The target is a methyltransferase type 11 domain-containing protein from Bilateria.

Target sequence: MRWALKKRGFRVLEINRWSEKQYDAVYCLNLLDRCDEPLTILQQIKTTLKPGGKVIIAIVLPVHQYVESKYPNHLPKQWLPIKGCTFEEQSNSFINDVLHPAGFTVEKWTRLPYLCEGDIQQAYYWLDDAVFIAKINS

Starting minibinder sequence: QRKSIREIIKEAFEDLDDELVDFVAALFAFALSSPYSPGSSSKIVVYELEDDNGFNIVAIAFMSSDDDDDDDDDQ

Computed backbone of the complex, before any changes:
């Protein structure tokens, strides 16, 4: 994959250096439920967006935060304050309790269900991705 | 009726040319297809693109290490 991106002029950035630049768009894809500090990531996105810039956020809901590299329990350092039991309840809570308090206004969002390869317990999972398009609060 | 990834991106960024929209939609679709399993070799990767007009984007994604092995210059 990186070869195809490099051939098209995409650059691979260091994970600890990407926030040193400004961008017209930031794509945060299936990251916030898999990283140690999702709220910190949101603040970094906010500081890196140029005026008029937008973020696209994809997250699997209902949420199950899981950090692959954090042994033995895979728990994040920061918890997303998402409330509710259903996809729709959590989508609304993600907007109202996570994104808006972090300084974002959601312009549009949608549900994007997909079939994902699974693990030893299940070969495949049906997952519901919530995709949000947001801008910095004025 | 559900919107495609391409439609979502095009609605968000009306000024993006169609070639860039297609590429970002493909990157988005690839990120969604990555394995969602405990114990897989996955890591966070960061990609940047700047078009001819100076419009720049960054994508931060959780991706399978199998896709990452093709670009490893250290080995």
């Amino acid at each position: 994959m990186r070869w195809a991106l490099k051939k098209r002029g995409f650059r691979v950035l260091e994970i600890n250096r990407w926030s040193e630049k400004q961008y017209d768009a930031v794509y945060c894809l299936n990251l916030l439920d898999r990283c140690d500090e999702p709220l910190t990531i949101l603040q970094q996105i906010k500081t890196t967006l140029k005026p008029g810039g937008k973020v696209i956020i994809a997250i699997v809901l209902p949420v199950h935060q899981y950090v692959e590299s954090k042994y033995p329990n895979h728990l994040p350092k920061q918890w997303l304050p998402i409330k509710g039991c259903t996809f729709e309840e959590q989508s609304n809570s993600f907007i109202n309790d996570v994104l808006h308090p972090a300084g974002f206004t959601v312009e549009k969002w949608t549900r994007l269900p997909y079939l994902c390869e699974g693990d030893i317990q299940q070969a495949y999972y049906w997952l519901d991705d919530a995709v949000f398009i947001a801008k910095i609060n004025s | 009726q559900r919107k495609s990834i391409r439609e979502i991106i095009k609605e968000a960024f009306e000024d993006l040319d169609d070639e860039l929209v297609d590429f970002v939609a493909a990157l988005f679709a690839f990120a969604l297809s990555s394995p969602y399993s405990p114990g897989s070799s996955s890591k966070i990767v960061v990609y940047e693109l700047e078009d001819d007009n100076g419009f720049n984007i960054v994508a931060i994604a959780f991706m399978s290490s199998d896709d990452d092995d093709d670009d490893d210059d250290d080995q």

All structures and outcomes described here were predicted by a model, and none was measured experimentally.

The first trial made the substitution A61I in the binder's second strand, where alanine grazed target Leu29. The calculation had no preference, so the starting design remained the parent sequence. Isoleucine made equally little contact despite its extra bulk.

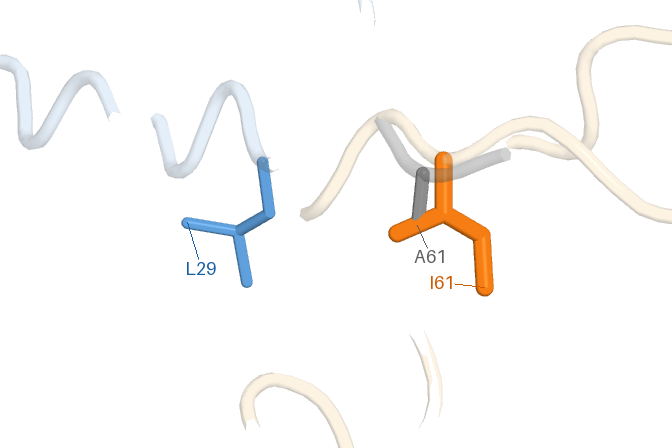
A61I beside target Leu29, with the old side chain in gray, the new one in orange and target residues in blue. Each close-up shows one of several predicted models, with close polar atoms joined by dashes; the description keeps to bonds found in a majority of the models.

In P38N/N56E/I57V, binder loop residue Pro38 had rested on target Tyr66. On the second strand, Asn56 had hydrogen-bonded to target Lys50 and the backbone of Gln22 and Asp24, while Ile57 met target Phe10, Ala25 and Tyr27. The variant tied with the parent sequence in silico and was set aside. Glu56 formed salt bridges with target Lys21 and Lys50 but sat near the acidic Asp24, so attraction and repulsion may have canceled. Asn38 and Val57 lost target Tyr66 and Phe10, respectively.

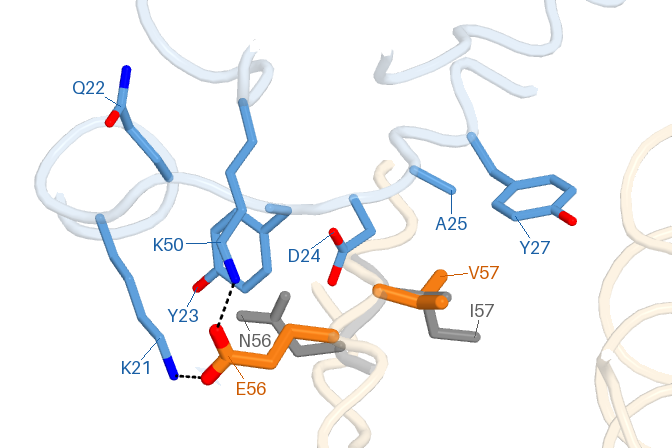
N56E/I57V among target Lys21, Asp24, Tyr27 and Lys50.

P38R/I44W/I57R altered binder Pro38 and Ile57 again, along with first-strand Ile44, which lay against target Ile15 and Leu31. Neither favored nor disfavored by the calculation, it was dropped. Trp44 additionally reached target Ile41, Arg57 kept Ala25 and Tyr27, and Arg38 found no lasting partner.

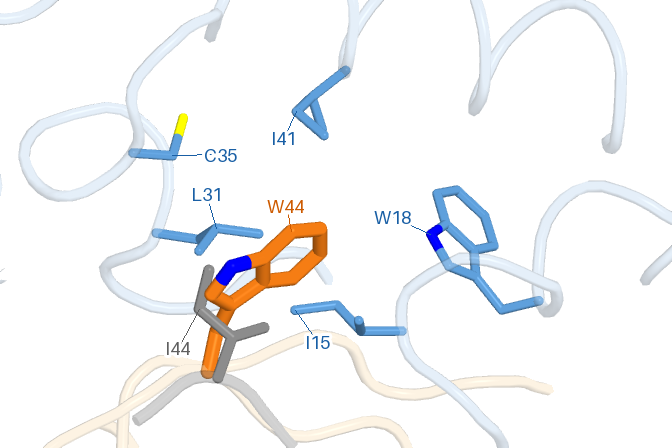
I44W near target Ile15, Leu31 and Ile41.

Next came L32S/E48I/F62W. The binder's second-helix Leu32 had touched target Leu112, Tyr114 and Asp129, first-strand Glu48 had a salt bridge to target Lys21, and second-strand Phe62 leaned on target Arg34. This combination underperformed in silico and was discarded. The model could not place the binder reliably, leaving no contacts to interpret. Losing a hydrophobic anchor, losing a charge pair or crowding by tryptophan could each have contributed.

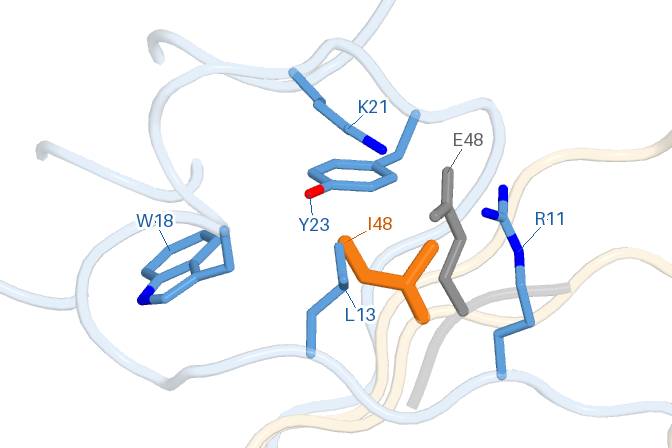
E48I with target Arg11, Leu13, Lys21 and Tyr23.

F13L/A59V/F62N revisited binder Phe62 and also replaced Phe13, a loop residue against target Ala25, Lys54 and Ile56, and second-strand Ala59, which brushed target Tyr27. The calculation favored the result, and it became the parent sequence. Binder Leu13 settled against target Ala25 and Tyr27, Val59 engaged Tyr27 and Leu29, and Asn62 retained Arg34 while adding a backbone hydrogen bond to Leu29. Closer packing around Tyr27 and longer strand pairing plausibly helped, though no substitution was tested alone.

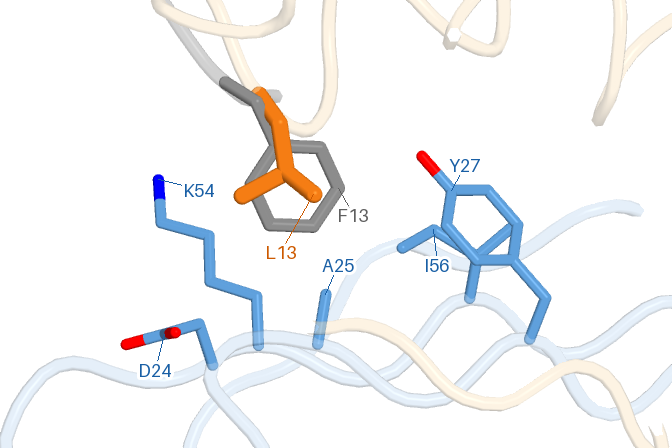
F13L by target Ala25, Tyr27, Lys54 and Ile56.

E11A shortened a glutamate in the binder's first helix that now only skimmed target Lys108 and Ile133. In silico performance was unchanged, and the parent sequence stayed. Alanine still brushed Lys108, suggesting that the charge had contributed little.

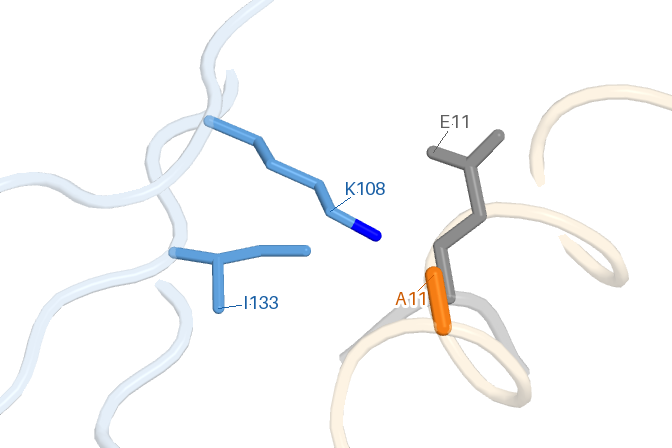
E11A near target Lys108 and Ile133.

F23Q replaced a ring in the binder's second helix that contacted target Leu5 and Phe10. Glutamine outperformed phenylalanine in silico and was carried forward. It made only glancing contact with target Arg8, while binder Ala61 drew closer to target Leu29. The contacts offer no clear explanation for the gain.

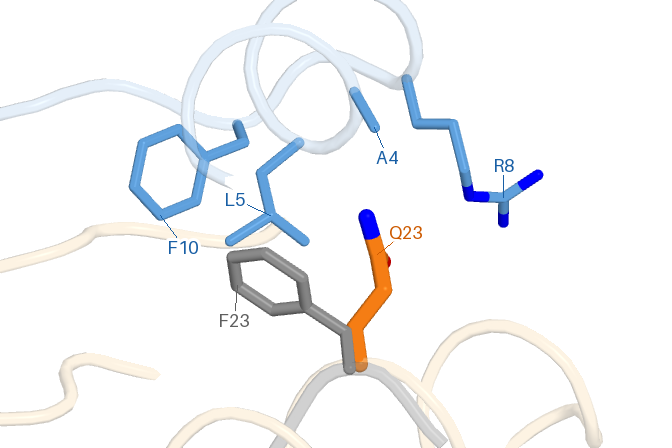
F23Q beside target Leu5, Arg8 and Phe10.

D67E lengthened an aspartate in the binder's acidic tail that had a salt bridge with target Arg2. The calculation was indifferent, so aspartate stayed. Glu67 held no persistent contact, implying that this probably flexible pairing was dispensable.

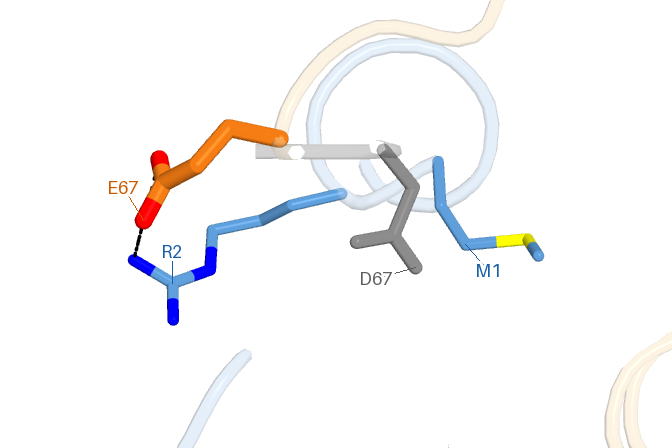
D67E near target Met1 and Arg2.

In I60E/D68E, the binder's second-strand Ile60 had nestled against target Trp18 and Leu31, with backbone bonds to Tyr27 and Leu29. Tail residue Asp68 had only brushed target Arg2. The pair was strongly disfavored by the calculation and rejected. Glu60 kept the same neighbors, while Glu68 merely grazed target Met1. The likely cost was stripping water from a carboxylate in a hydrophobic site with no compensating charge.

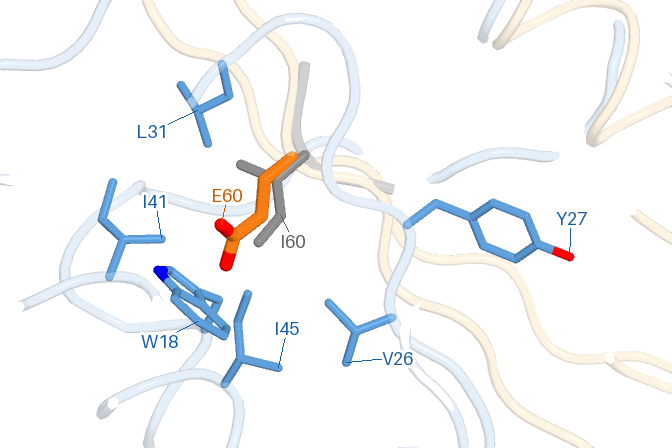
I60E among target Trp18, Val26, Leu31 and Ile45.

Q1R/A31L/N56D changed the binder's unengaged Gln1, second-helix Ala31, which skimmed target Leu29 and Asn30, and Asn56, with its hydrogen bonds around target Asp24. Having underperformed in silico, it was not kept. Arg1 stayed free and binder Leu31 met target Leu29. Asp56 gained a salt bridge to target Lys21 but lost the side-chain bonds to Lys50 and the target backbone. That may have hurt, since aspartate, unlike the tolerated glutamate, engaged just one of the lysines.

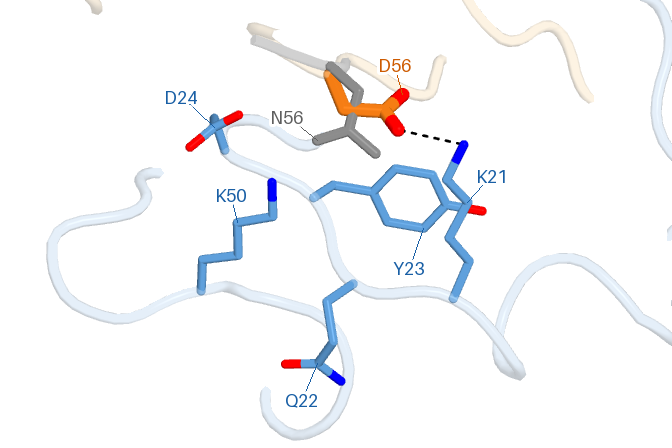
N56D with target Lys21, Gln22, Asp24 and Lys50.

Q1K/E48R changed the free first residue again and reversed the charge of binder Glu48, then salt-bridged to target Arg11 and Lys21. The calculation disfavored it, and the parent sequence stood. Lys1 touched nothing consistently. Arg48 preserved the backbone bond to Arg11 but put a positive charge beside both basic residues, making repulsion the probable cause.

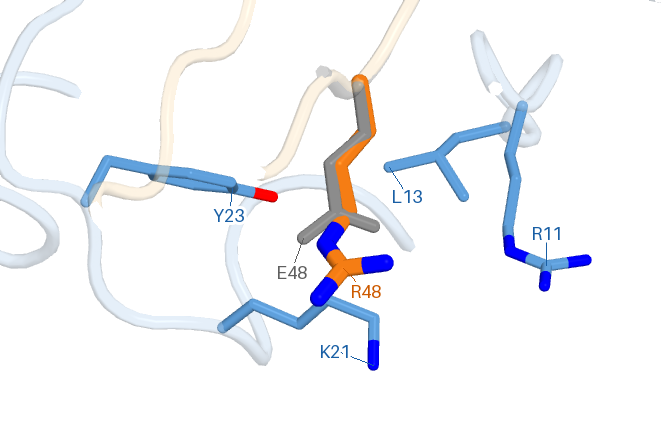
E48R near target Arg11 and Lys21.

Y36A/I60V trimmed binder loop residue Tyr36, which contacted target Cys116, Glu117 and Leu127, and Ile60, against target Trp18 and Leu31. This variant underperformed the parent sequence in silico and was abandoned. Ala36 lost Leu127 and the backbone bond to Glu117, whereas Val60 kept its partners. Either the missing ring or a less completely filled site at position 60 could account for the decline.

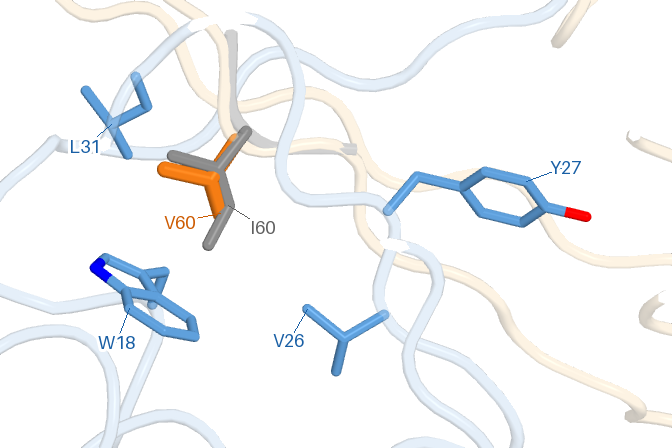
I60V beside target Trp18, Val26 and Leu31.

E11W/I44M replaced binder Glu11, now salt-bridged to target Lys108, and Ile44, against target Ile15 and Leu31. Favored by the calculation, it became the new parent sequence. Trp11 spread across target Lys108, Trp109, Thr110 and Ile133, and its backbone hydrogen-bonded to Lys108. Met44 added target Trp18 and Ile41 to its neighbors. Both extended the nonpolar contact, a plausible source of the gain, but their shares were not separated.

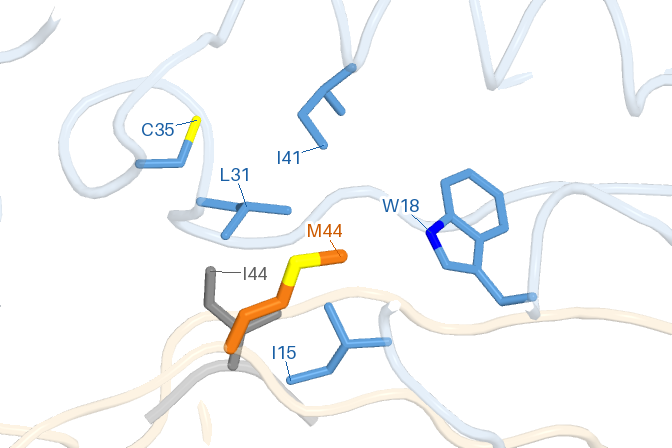
I44M among target Ile15, Trp18, Leu31 and Ile41.

F28W/S41P/V46A involved the binder's second-helix Phe28, on target Leu29, Ala58 and Leu112, the unengaged loop residue Ser41, and first-strand Val46, on target Leu13, Ile15 and Trp18. It outperformed the parent sequence in silico and replaced it. Trp28 also reached target Tyr27, Ile56 and Val131, probably covering the hydrophobic face of the sheet more fully. Pro41 brushed target Glu68 and may have stiffened its loop, while Ala46 retained Trp18 and the backbone bond to target Leu13. Any of them could have contributed.

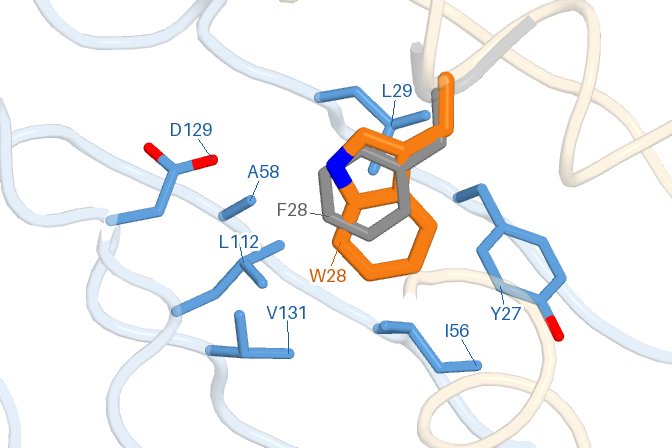
F28W with target Tyr27, Leu29, Ile56, Ala58, Leu112 and Val131.

W11D/V24I exchanged binder Trp11, lying across target Lys108 to Thr110 and Ile133, and second-helix Val24, which touched target Tyr27. The calculation rated the variant level with the parent sequence, which was retained. Asp11 kept only the backbone bond to Lys108, and Ile24 still met Tyr27. Unless isoleucine compensated, the tryptophan mattered less than its broad contact suggested.

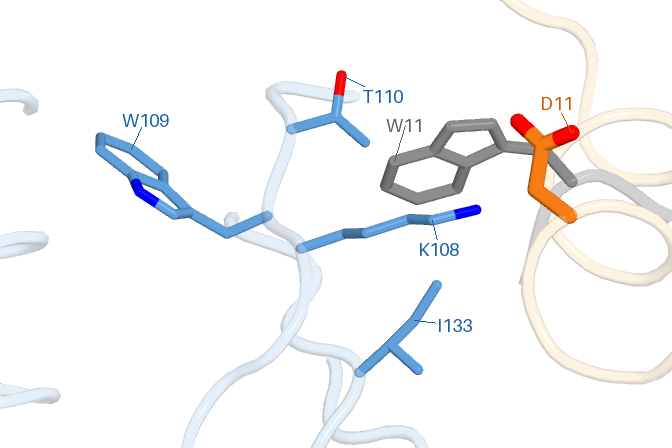
W11D near target Lys108, Trp109, Thr110 and Ile133.

In P38M/I60L, binder Pro38 had rested on target Tyr66, and Ile60 now lay among target Trp18, Val26, Cys28, Leu31 and Ile45. No in silico advantage or penalty emerged, and neither substitution was adopted. Met38 moved to target Asp119. Leu60 lost Cys28 and Leu31 but kept its other partners, suggesting that a hydrophobic side chain of equal size sufficed.

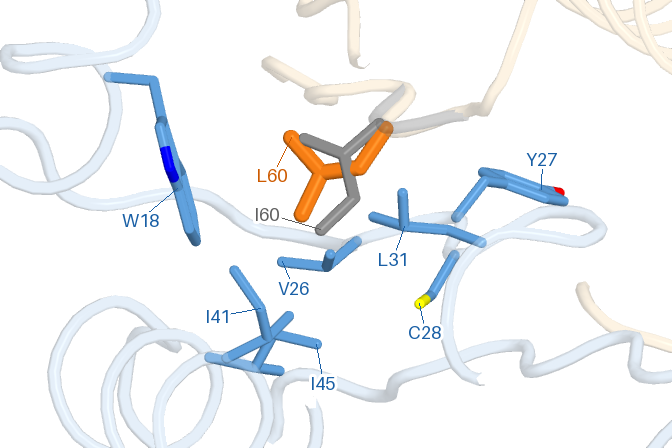
I60L among target Trp18, Val26, Cys28, Leu31 and Ile45.

D17S/V58I altered binder Asp17, a loop residue with no regular partner, and second-strand Val58, against target Trp18, Tyr23 and Val26. The variant matched the parent sequence in silico and was left behind. Ser17 remained free. Ile58 reached target Leu13, but binder Ile60 lost target Val26, so packing may simply have been redistributed.

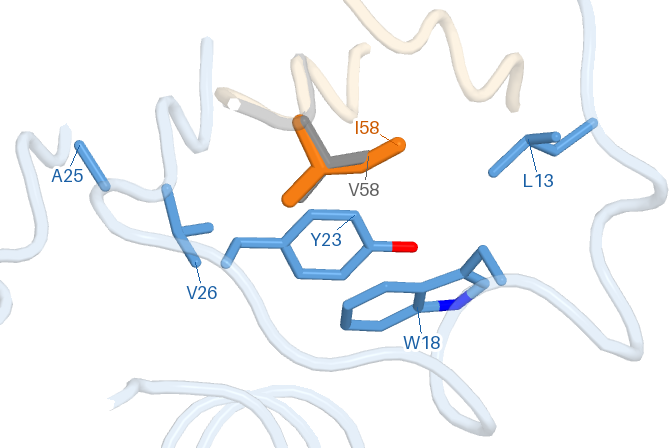
V58I beside target Leu13, Trp18, Tyr23 and Val26.

L32M/D52K changed binder Leu32, now against target Tyr114, and the unengaged loop residue Asp52. The calculation leaned neither way, leaving the parent sequence in place. Met32 touched target Leu112 as well as Tyr114, apparently serving as an equivalent nonpolar residue, and Lys52 found no partner.

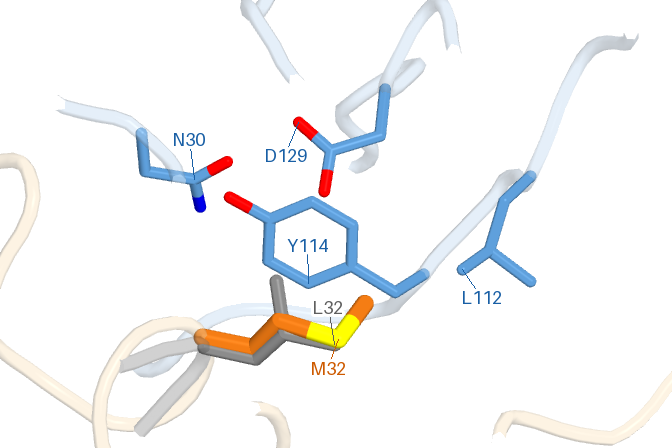
L32M near target Leu112 and Tyr114.

The best design carried E11W/F13L/F23Q/F28W/S41P/I44M/V46A/A59V/F62N. It outperformed the starting design by a wide margin in silico, and its interface was predicted with confidence.

Final sequence: QRKSIREIIKWALEDLDDELVDQVAALWAFALSSPYSPGSPSKMVAYELEDDNGFNIVVIANMSSDDDDDDDDDQ

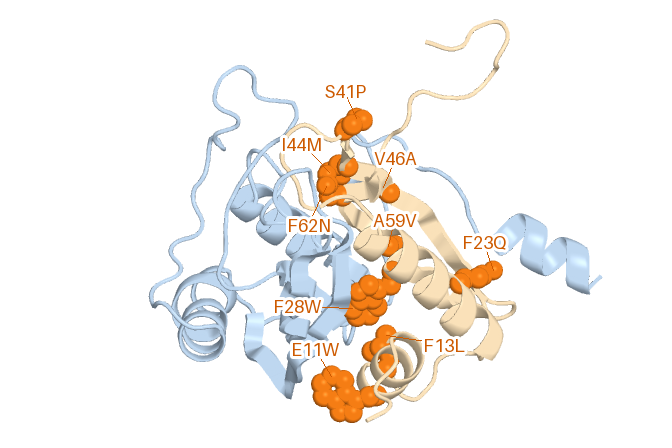
The final complex, with the target in pale blue, the binder in pale orange and side chains that differ from the start as orange spheres.

The predictions favor a binder that pairs its backbone with the target at two places: binder positions 56 to 62 along target Asp24 to Leu29, and positions 46 and 48 along target Leu13 and Arg11. These strands need nonpolar side chains toward the patch around target Trp18, with isoleucine or leucine at 60, valine or isoleucine at 58, and methionine at 44 in the best design. Their polar end suits glutamate at 48, facing target Arg11 and Lys21, and asparagine at 56, with glutamate tolerated there.

On the hydrophobic surface around target Tyr27 and Leu29, the favored combinations placed tryptophan at binder position 28, valine at 59 and leucine at 13, with leucine or methionine nearby at 32. Glutamine was preferred to phenylalanine at 23, Tyr36 appears worth keeping, and positions 11 and 38 accepted varied chemistry. The calculations argue most against a buried charge at 60 and a positive charge at 48, and more tentatively against aspartate at 56 or smaller side chains at 32, 36 and 60, all of which were tested only alongside other substitutions.